# Side-chain replacements in a minibinder for a NifU-like protein

The starting design is a 64-residue helical minibinder that rests its first two helices against the target, a NifU-like protein from Actinomycetes.

Starting binder: SEEFIKLIKKDLEKNRDKISLSFLDMVIIFLEDNGLKEENKDLYELAKEVIREIEEARAKKKNN

Target: MTEPEKIEQFRRTLAQDGYHLAVAESPGSVVVTITADPESCNDCLAPKAVLRGMLAPALGVPPEDIELRYPGEAGEDTEGKNT

In silico complex, binder last:
């Protein structure tokens, strides 16, 4: 069950710690980007496997279809990745 | 799955002082939304307890 309410709960929860959740749906995948305020801890987020597993039911997709991008990574939308 | 729940528990125990409020809230939401709260009451209660500890610690720093 894909519910905007569930995603908004996650978004609101992350915002309390200065993390900003952005969800972009594409054909065949869902890109979830988390950015952090300058004062937030980039290393304090759970491992990606854990977060994908929690987001998957809310997004209505398997975890393998979620591209999760953490703060402090290259932050690329297109470039820098060749596969 | 139970492997996933076990991973969450392991991460929470090992990184208790580094884990974010947002992650803990997400764990609670996940358990409630997937009907896993009763089955994993120990994790549910632990997450709530750690949230409270973090909030108390933050309030203490503000008052000091």
């Amino acid at each position: 069950m894909t519910e905007p309410e569930k995603i908004e709960q996650f978004r609101r929860t992350l915002a309390q710690d200065g993390y900003h959740l952005a969800v972009a749906e594409s054909p065949g995948s869902v890109v979830v980007t988390i950015t952090a305020d300058p004062e937030s801890c980039n290393d304090c987020l759970a491992p990606k496997a854990v977060l994908r597993g929690m987001l998957a039911p809310a997004l209505g997709v398997p975890p393998e279809d979620i591209e999760l991008r953490y703060p402090g990574e290259a932050g690329e939308d297109t470039e820098g990745k060749n596969t | 799955s139970e492997e996933f729940i076990k991973l969450i528990k392991k991460d929470l125990e090992k990184n208790r002082d580094k884990i974010s409020l947002s992650f803990l809230d997400m764990v609670i939401i996940f358990l409630e939304d997937n009907g896993l709260k009763e089955e994993n009451k120990d994790l549910y209660e632990l997450a709530k307890e750690v949230i409270r500890e973090i909030e108390e610690a933050r309030a203490k720093k503000k008052n000091n």

On binder helix 1, Phe4, Leu7 and Asp11 lie along the target stretch from Pro47 to Met54. On helix 2, Phe23, Met26 and Phe30 share a hydrophobic patch formed by the target's Phe10, Leu14, Ala46, Val50, Leu51 and Met54. The binder's Leu21 and Ser22 hydrogen-bond to the target's Asp17.

All structures and binding outcomes here are computed, not measured. Each mutant is compared with the baseline, meaning the best design so far.

## 1. Phe4Tyr and Ser20Ile

Is this mutant predicted to bind the target worse? Yes, worse. In the baseline, binder Phe4 rests on the target's Val50, Gly53 and Met54, while loop residue Ser20 only grazes Asp17, Tyr19 and Cys44. The replacements add a hydroxyl to the ring and hydrophobic bulk to the loop. The mutant cannot be placed reliably, so contacts cannot explain the loss, and both are dropped.

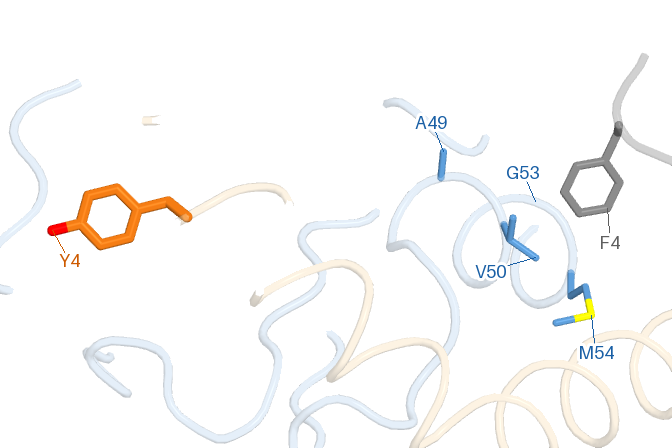
Phe4Tyr is overlaid on the baseline pose near Val50, Gly53 and Met54, with the old side chain gray, the new one orange and target residues blue. Only one of the repeated predictions is pictured each time, with dashes for its possible hydrogen bonds; the text goes by what most predictions agree on, which may be fewer bonds.

## 2. Asp25Lys and Asp33Asn

Does this pair help, hurt or leave predicted binding unchanged? It helps. On helix 2, Lys25 keeps the old contact with the target's Thr13 and reaches Gln16 with a hydrogen bond. Asn33 trades packing against target Lys6 for a hydrogen bond to Gln9, and binder Met26 gains contact with Thr13. Unlike aspartate, both new side chains can donate hydrogen bonds, which plausibly suits these glutamines. Both join the baseline.

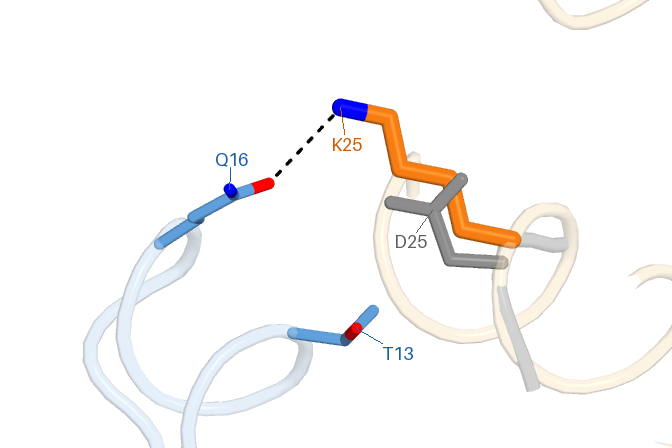
Asp25Lys is shown with the target's Thr13 and Gln16.

## 3. Lys25Thr and Asn33Leu

Could these replacements give the binder a tighter predicted hold? No, a looser one. Thr25 still touches the target's Thr13 but no longer reaches Gln16. Leu33 lies against target Lys6, and its hydrocarbon side chain cannot bond to Gln9. A salt bridge from binder Arg58 to target Asp17 also disappears. These lost polar links probably account for the decline, and the baseline stands.

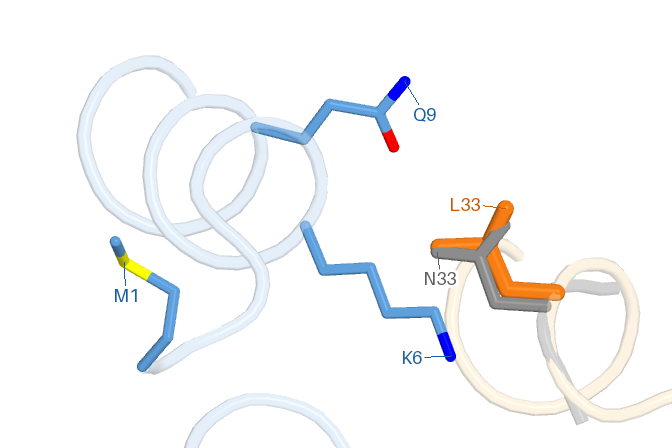
Asn33Leu appears beside the target's Met1, Lys6 and Gln9.

## 4. Phe4Tyr

Is Phe4Tyr alone expected to weaken binding? No, it binds about equally in the model. The ring keeps the target's Gly53 but exchanges Val50 and Met54 for Pro63. The new contact may offset the lost ones, and the added hydroxyl makes no hydrogen bond to the target. The baseline keeps Phe4.

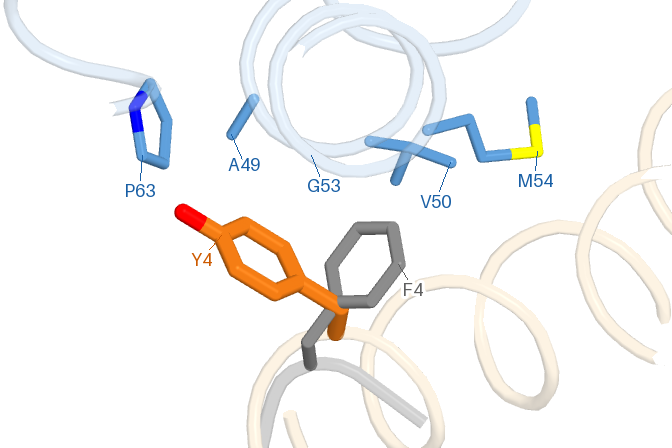
Phe4Tyr is drawn with the target's Val50, Gly53, Met54 and Pro63.

## 5. Leu7Arg, Asp11Tyr and Ile29Glu

Is the predicted effect of this trio helpful, harmful or neutral? Helpful. On helix 1, Arg7 packs against the target's Val50 as leucine did, presumably through its hydrocarbon stem. Tyr11 covers both Ala46 and Pro47, where aspartate met only Pro47, and a ring is a natural partner for such a nonpolar surface. On helix 2, Glu29 retains target Gln9 and Phe10 and adds packing and a hydrogen bond to Thr13. All three are carried forward, with their separate contributions unresolved.

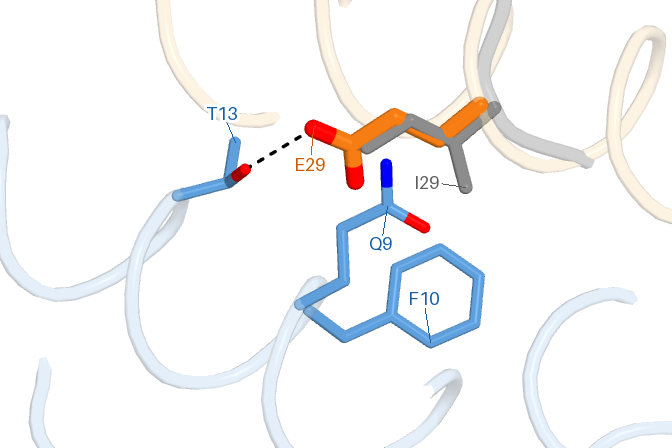
Ile29Glu is shown against the target's Gln9, Phe10 and Thr13.

## 6. Leu21Met, Val27His and Arg58Lys

Might this mutant grip the target more tightly? No, the predicted grip is looser. Met21 preserves the backbone hydrogen bond to target Asp17. His27 touches target Met54 as valine did, but brings a polar ring to a hydrophobic patch. On helix 3, Lys58 loses arginine's salt bridge to Asp17. Either of those last two changes could outweigh the new contacts of binder Ile8 with Val50 and binder Tyr11 with the Leu45 backbone. None is kept.

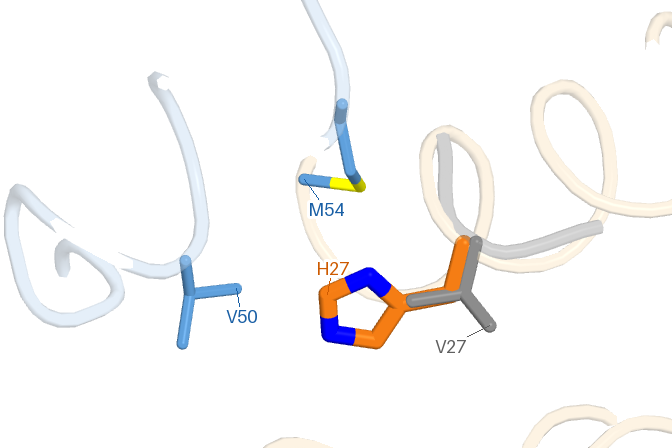
Val27His appears near the target's Val50 and Met54.

## 7. Phe23Val and Lys25Pro

Should we expect this mutant to bind worse? Yes, worse. The smaller Val23 keeps the target's Ala46 and picks up Leu45, but gives up Val50 and Met54. Pro25 stays on Thr13 without the bond to Gln16, and proline may disturb helix 2. Binder Ser20 gains bonds to Asp17 and Cys44, while Ser22 loses a bond to Asp17 and Met26 leaves Leu51. Thinner hydrophobic packing is one likely cost, and the baseline is unchanged.

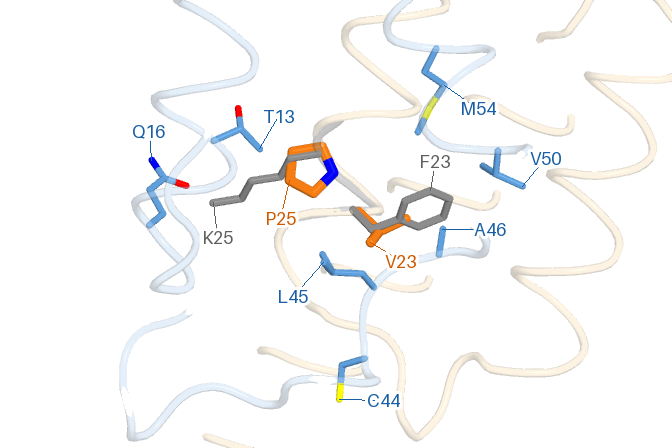
Phe23Val and Lys25Pro are drawn with the target's Thr13, Gln16, Leu45, Ala46, Val50 and Met54.

## 8. Phe4Gln and Tyr11Arg

How does this pair rate for predicted binding: helps, hurts or neutral? It hurts badly. Helix 1 loses the ring lying on the target's Val50, Gly53 and Met54, and the ring covering Ala46 and Pro47. Polar glutamine and charged arginine may be poor substitutes on these nonpolar surfaces, but there is no dependable pose to confirm this. Both rings stay.

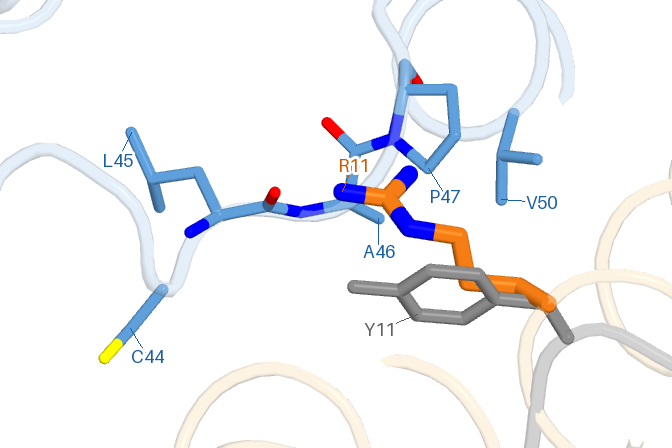
Tyr11Arg is overlaid on the baseline pose near the target's Ala46, Pro47 and Val50.

## 9. Ser20Ala and Leu21Gln

Could this pair tighten the modelled hold? No, it stays similar. Ala20 settles against the target's Tyr19 and Cys44, which serine only brushed, and bonds backbone to backbone with Cys44. Gln21 keeps the bond to Asp17, which uses the binder's main chain. Binder Tyr11 gains a bond to the Leu45 backbone and Phe23 reaches Leu51, while Met26 leaves Thr13. The extra contacts bring no clear benefit, and neither replacement is adopted.

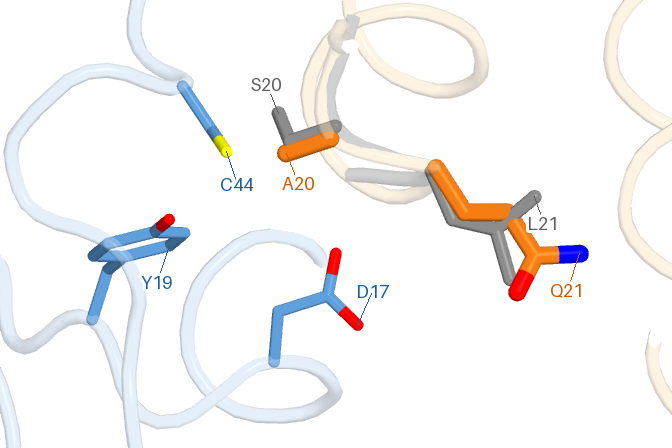
Ser20Ala and Leu21Gln are shown with the target's Asp17, Tyr19 and Cys44.

## 10. Tyr11Leu, Met26Phe and Val27Met

Is this mutant going to bind worse in the prediction? Yes, far worse. Baseline Met26 nestles among the target's Phe10, Thr13, Leu14, Leu51 and Met54, with Val27 also on Met54. A rigid ring and a longer neighbor might crowd that site, while Leu11 removes the ring from target Ala46 and Pro47. No trustworthy pose emerges, so the cause remains uncertain. All three are discarded.

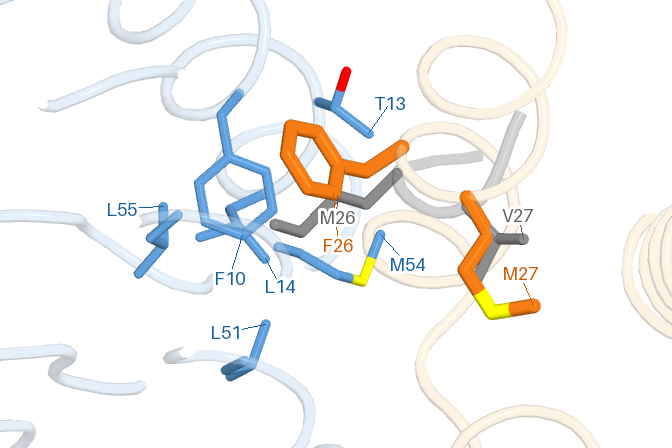
Met26Phe and Val27Met appear among the target's Phe10, Thr13, Leu14, Leu51 and Met54.

## 11. Ser20Met

Does Ser20Met help, hurt or make no difference to computed binding? It is about neutral. The long, flexible methionine lies against the target's Tyr19, Cys44 and Leu45, where serine made only glancing contact. This edge of the site seems to have room for a hydrophobic side chain without necessarily rewarding it. Ser20 remains.

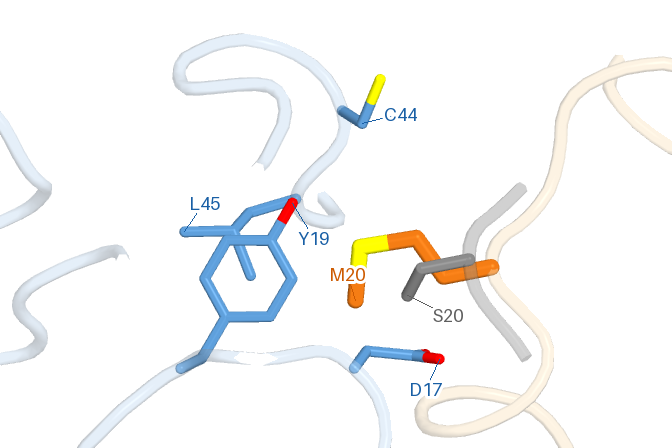
Ser20Met is drawn with the target's Asp17, Tyr19, Cys44 and Leu45.

## 12. Phe4Ile and Leu21Ile

Would these isoleucines give a tighter predicted hold? No, a similar one. Ile4 keeps the target's Val50 and Gly53 but loses Met54, and Ile21 only skims Asp17, without the backbone bond. Binder Arg7 shifts from Val50 to Ala49, and Ser22 leaves Leu14. The contacts do not explain why these losses cost so little, though position 4 appears to tolerate a sizable aliphatic group. The baseline stands.

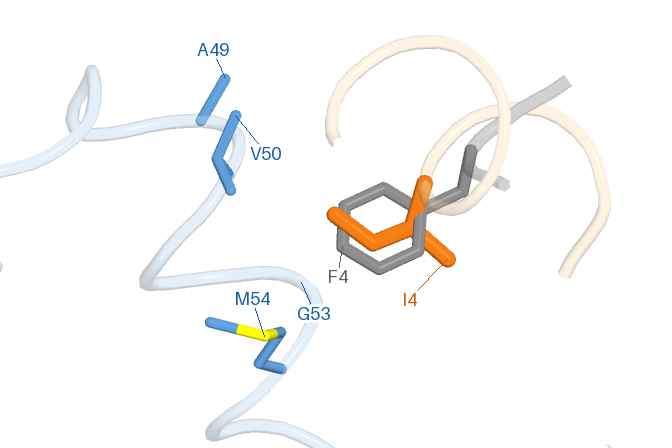
Phe4Ile is shown beside the target's Ala49, Val50, Gly53 and Met54.

## 13. Leu12Ile and Ser20Ile

Is this mutant expected to bind worse? No, better. Position 12 on helix 1 has no lasting target contact before or after. Ile20 packs against the target's Tyr19, and binder Phe23 extends to Leu51. Alanine and methionine at position 20 also reached Tyr19 without a gain, so that contact alone is an insufficient explanation. The branched isoleucines may subtly alter how the binder sits. Both enter the baseline.

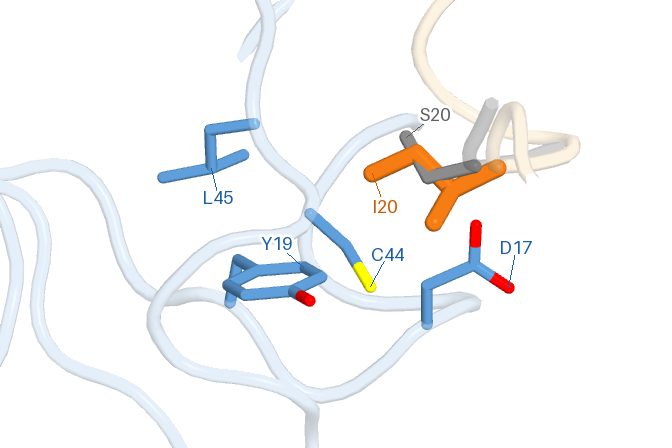
Ser20Ile appears with the target's Asp17, Tyr19, Cys44 and Leu45.

## 14. Phe4Ala and Asn33Arg

Will this pair help, hurt or be neutral in the model? It hurts. Ala4 touches only the target's Gly53, leaving Val50 and Met54, and binder Arg7 moves from Val50 to Ala49. Baseline Asn33 now bonds to both Lys6 and Gln9 on the target, whereas Arg33 merely leans on Lys6, pairing two positive charges. Lost packing and lost hydrogen bonds could each contribute. Neither replacement is kept.

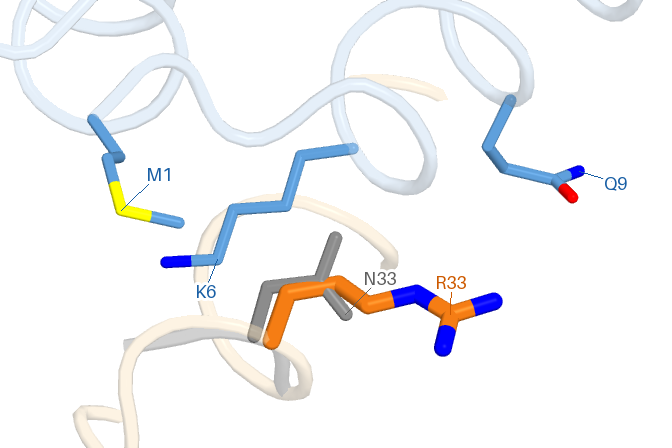
Asn33Arg is drawn near the target's Met1, Lys6 and Gln9.

## 15. Tyr11Ala and Asn34Gln

Could this mutant hold the target more firmly? No, the predicted hold is looser. Ala11 retains the target's Pro47 but loses Ala46, and binder Phe23 slips off Leu51. At the end of helix 2, Gln34 touches target Pro57 just as asparagine did. The missing ring is the likelier cause, although this pair does not isolate it. The baseline is retained.

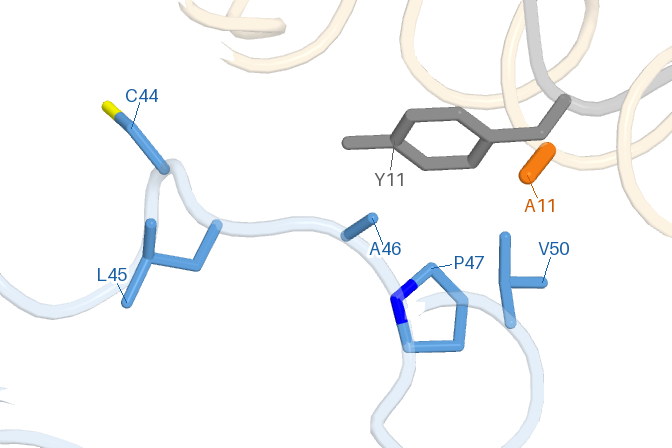
Tyr11Ala is shown with the target's Ala46, Pro47 and Val50.

## 16. Glu2Lys, Phe4Tyr and Ile19Leu

Is this trio predicted to make binding worse? No, better. Binder positions 2, on helix 1, and 19, in the loop, have no steady target contact before or after. Tyr4 preserves the packing on target Val50, Gly53 and Met54 and adds hydrogen bonds to the backbone of Val50 and Met54. Phe4Tyr alone was neutral on an earlier baseline, so any benefit from its hydroxyl probably depends on how the rest of the binder positions it. All three are adopted.

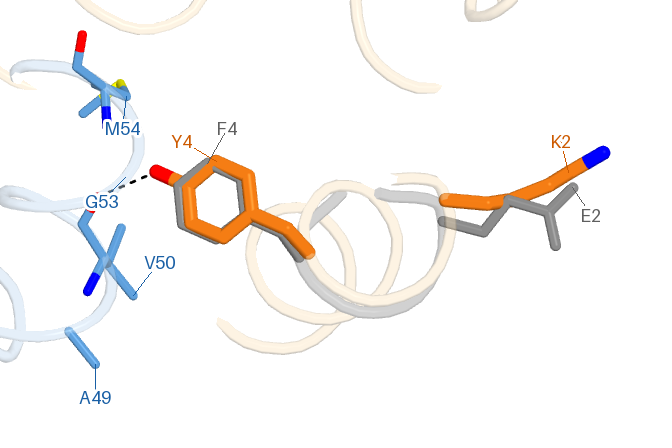
Phe4Tyr and Glu2Lys are shown with the target's Ala49, Val50, Gly53 and Met54.

## 17. Tyr11Ile

Is Tyr11Ile a help, a harm or neutral for predicted binding? A large harm. Ile11 keeps the target's Pro47 but loses Ala46. Further along the helix, binder Tyr4 loses both hydrogen bonds and its packing on Val50, while Ile8 comes onto Val50 and Met54. This single replacement suggests that the Tyr11 ring helps seat all of helix 1, and that hydrophobicity alone is not enough. Tyr11 stays.

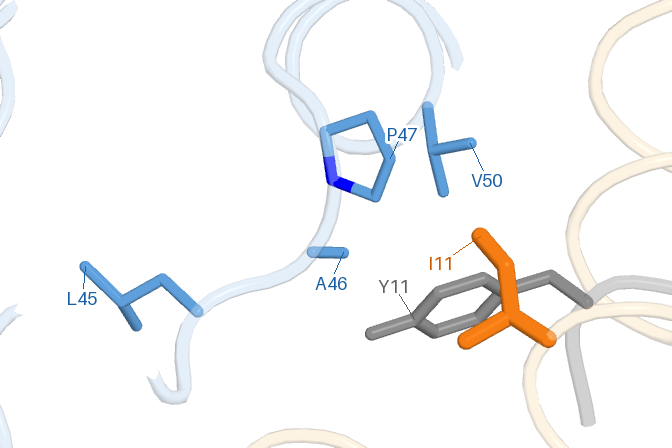
Tyr11Ile appears beside the target's Leu45, Ala46, Pro47 and Val50.

## 18. Asn64Gln

Could Asn64Gln give the binder a tighter hold? Yes, the predicted hold is tighter. The binder's C-terminal side chain grows by one methylene group, but neither amide has a steady contact with the target. Contacts do not explain this gain. Gln64 joins the baseline.

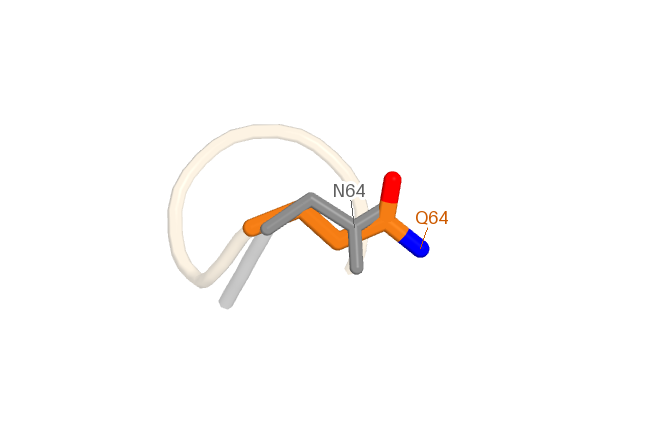
Asn64Gln is shown with no target residue close enough to draw.

## The resulting design and what the target favors

The Asn64Gln mutant is the best design overall, with a confidently modelled interface and far better predicted binding than the start. It also carries Glu2Lys, Phe4Tyr, Leu7Arg, Asp11Tyr, Leu12Ile, Ile19Leu, Ser20Ile, Asp25Lys, Ile29Glu and Asp33Asn.

Final binder: SKEYIKRIKKYIEKNRDKLILSFLKMVIEFLENNGLKEENKDLYELAKEVIREIEEARAKKKNQ

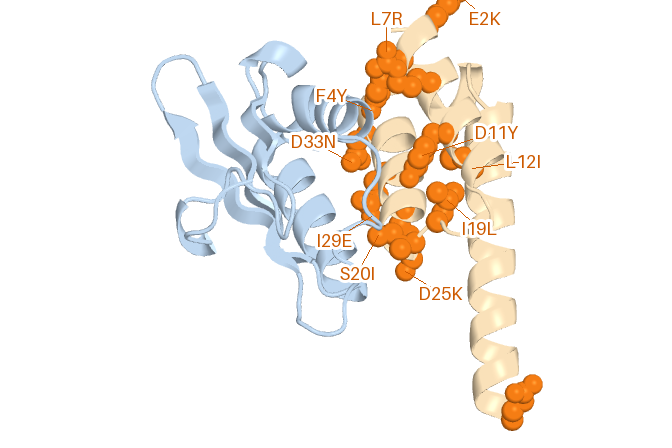
The whole final complex shows the target in pale blue, the binder in pale orange and the side chains that differ from the start as orange spheres.

The predictions favor a hydrophobic center on binder helix 2. Phe23 covers the target's Ala46, Val50, Leu51 and Met54, flexible Met26 fits against Phe10 and Leu14, and Val27 and Phe30 close around Met54.

On helix 1, they favor tyrosine at position 11, over target Ala46 and Pro47, the preference with the most direct evidence. Position 4 suits a large, mostly nonpolar side chain near Val50 and Gly53, with tyrosine able to add bonds to the target backbone.

Around the rim, the predictions favor hydrogen-bonding partners: binder Lys25 for target Gln16, Glu29 for Thr13, Asn33 for Lys6 and Gln9, and Ser22 and the Leu21 backbone for Asp17. Loop position 20 is more permissive, with isoleucine resting on target Tyr19 and Cys44.

Above all, they argue against removing the ring at binder position 11. On the weaker evidence of combined replacements, they also discourage alanine or glutamine at 4, shrinking Phe23, enlarging Met26 and Val27, and giving up the hydrogen bonds at 25 and 33.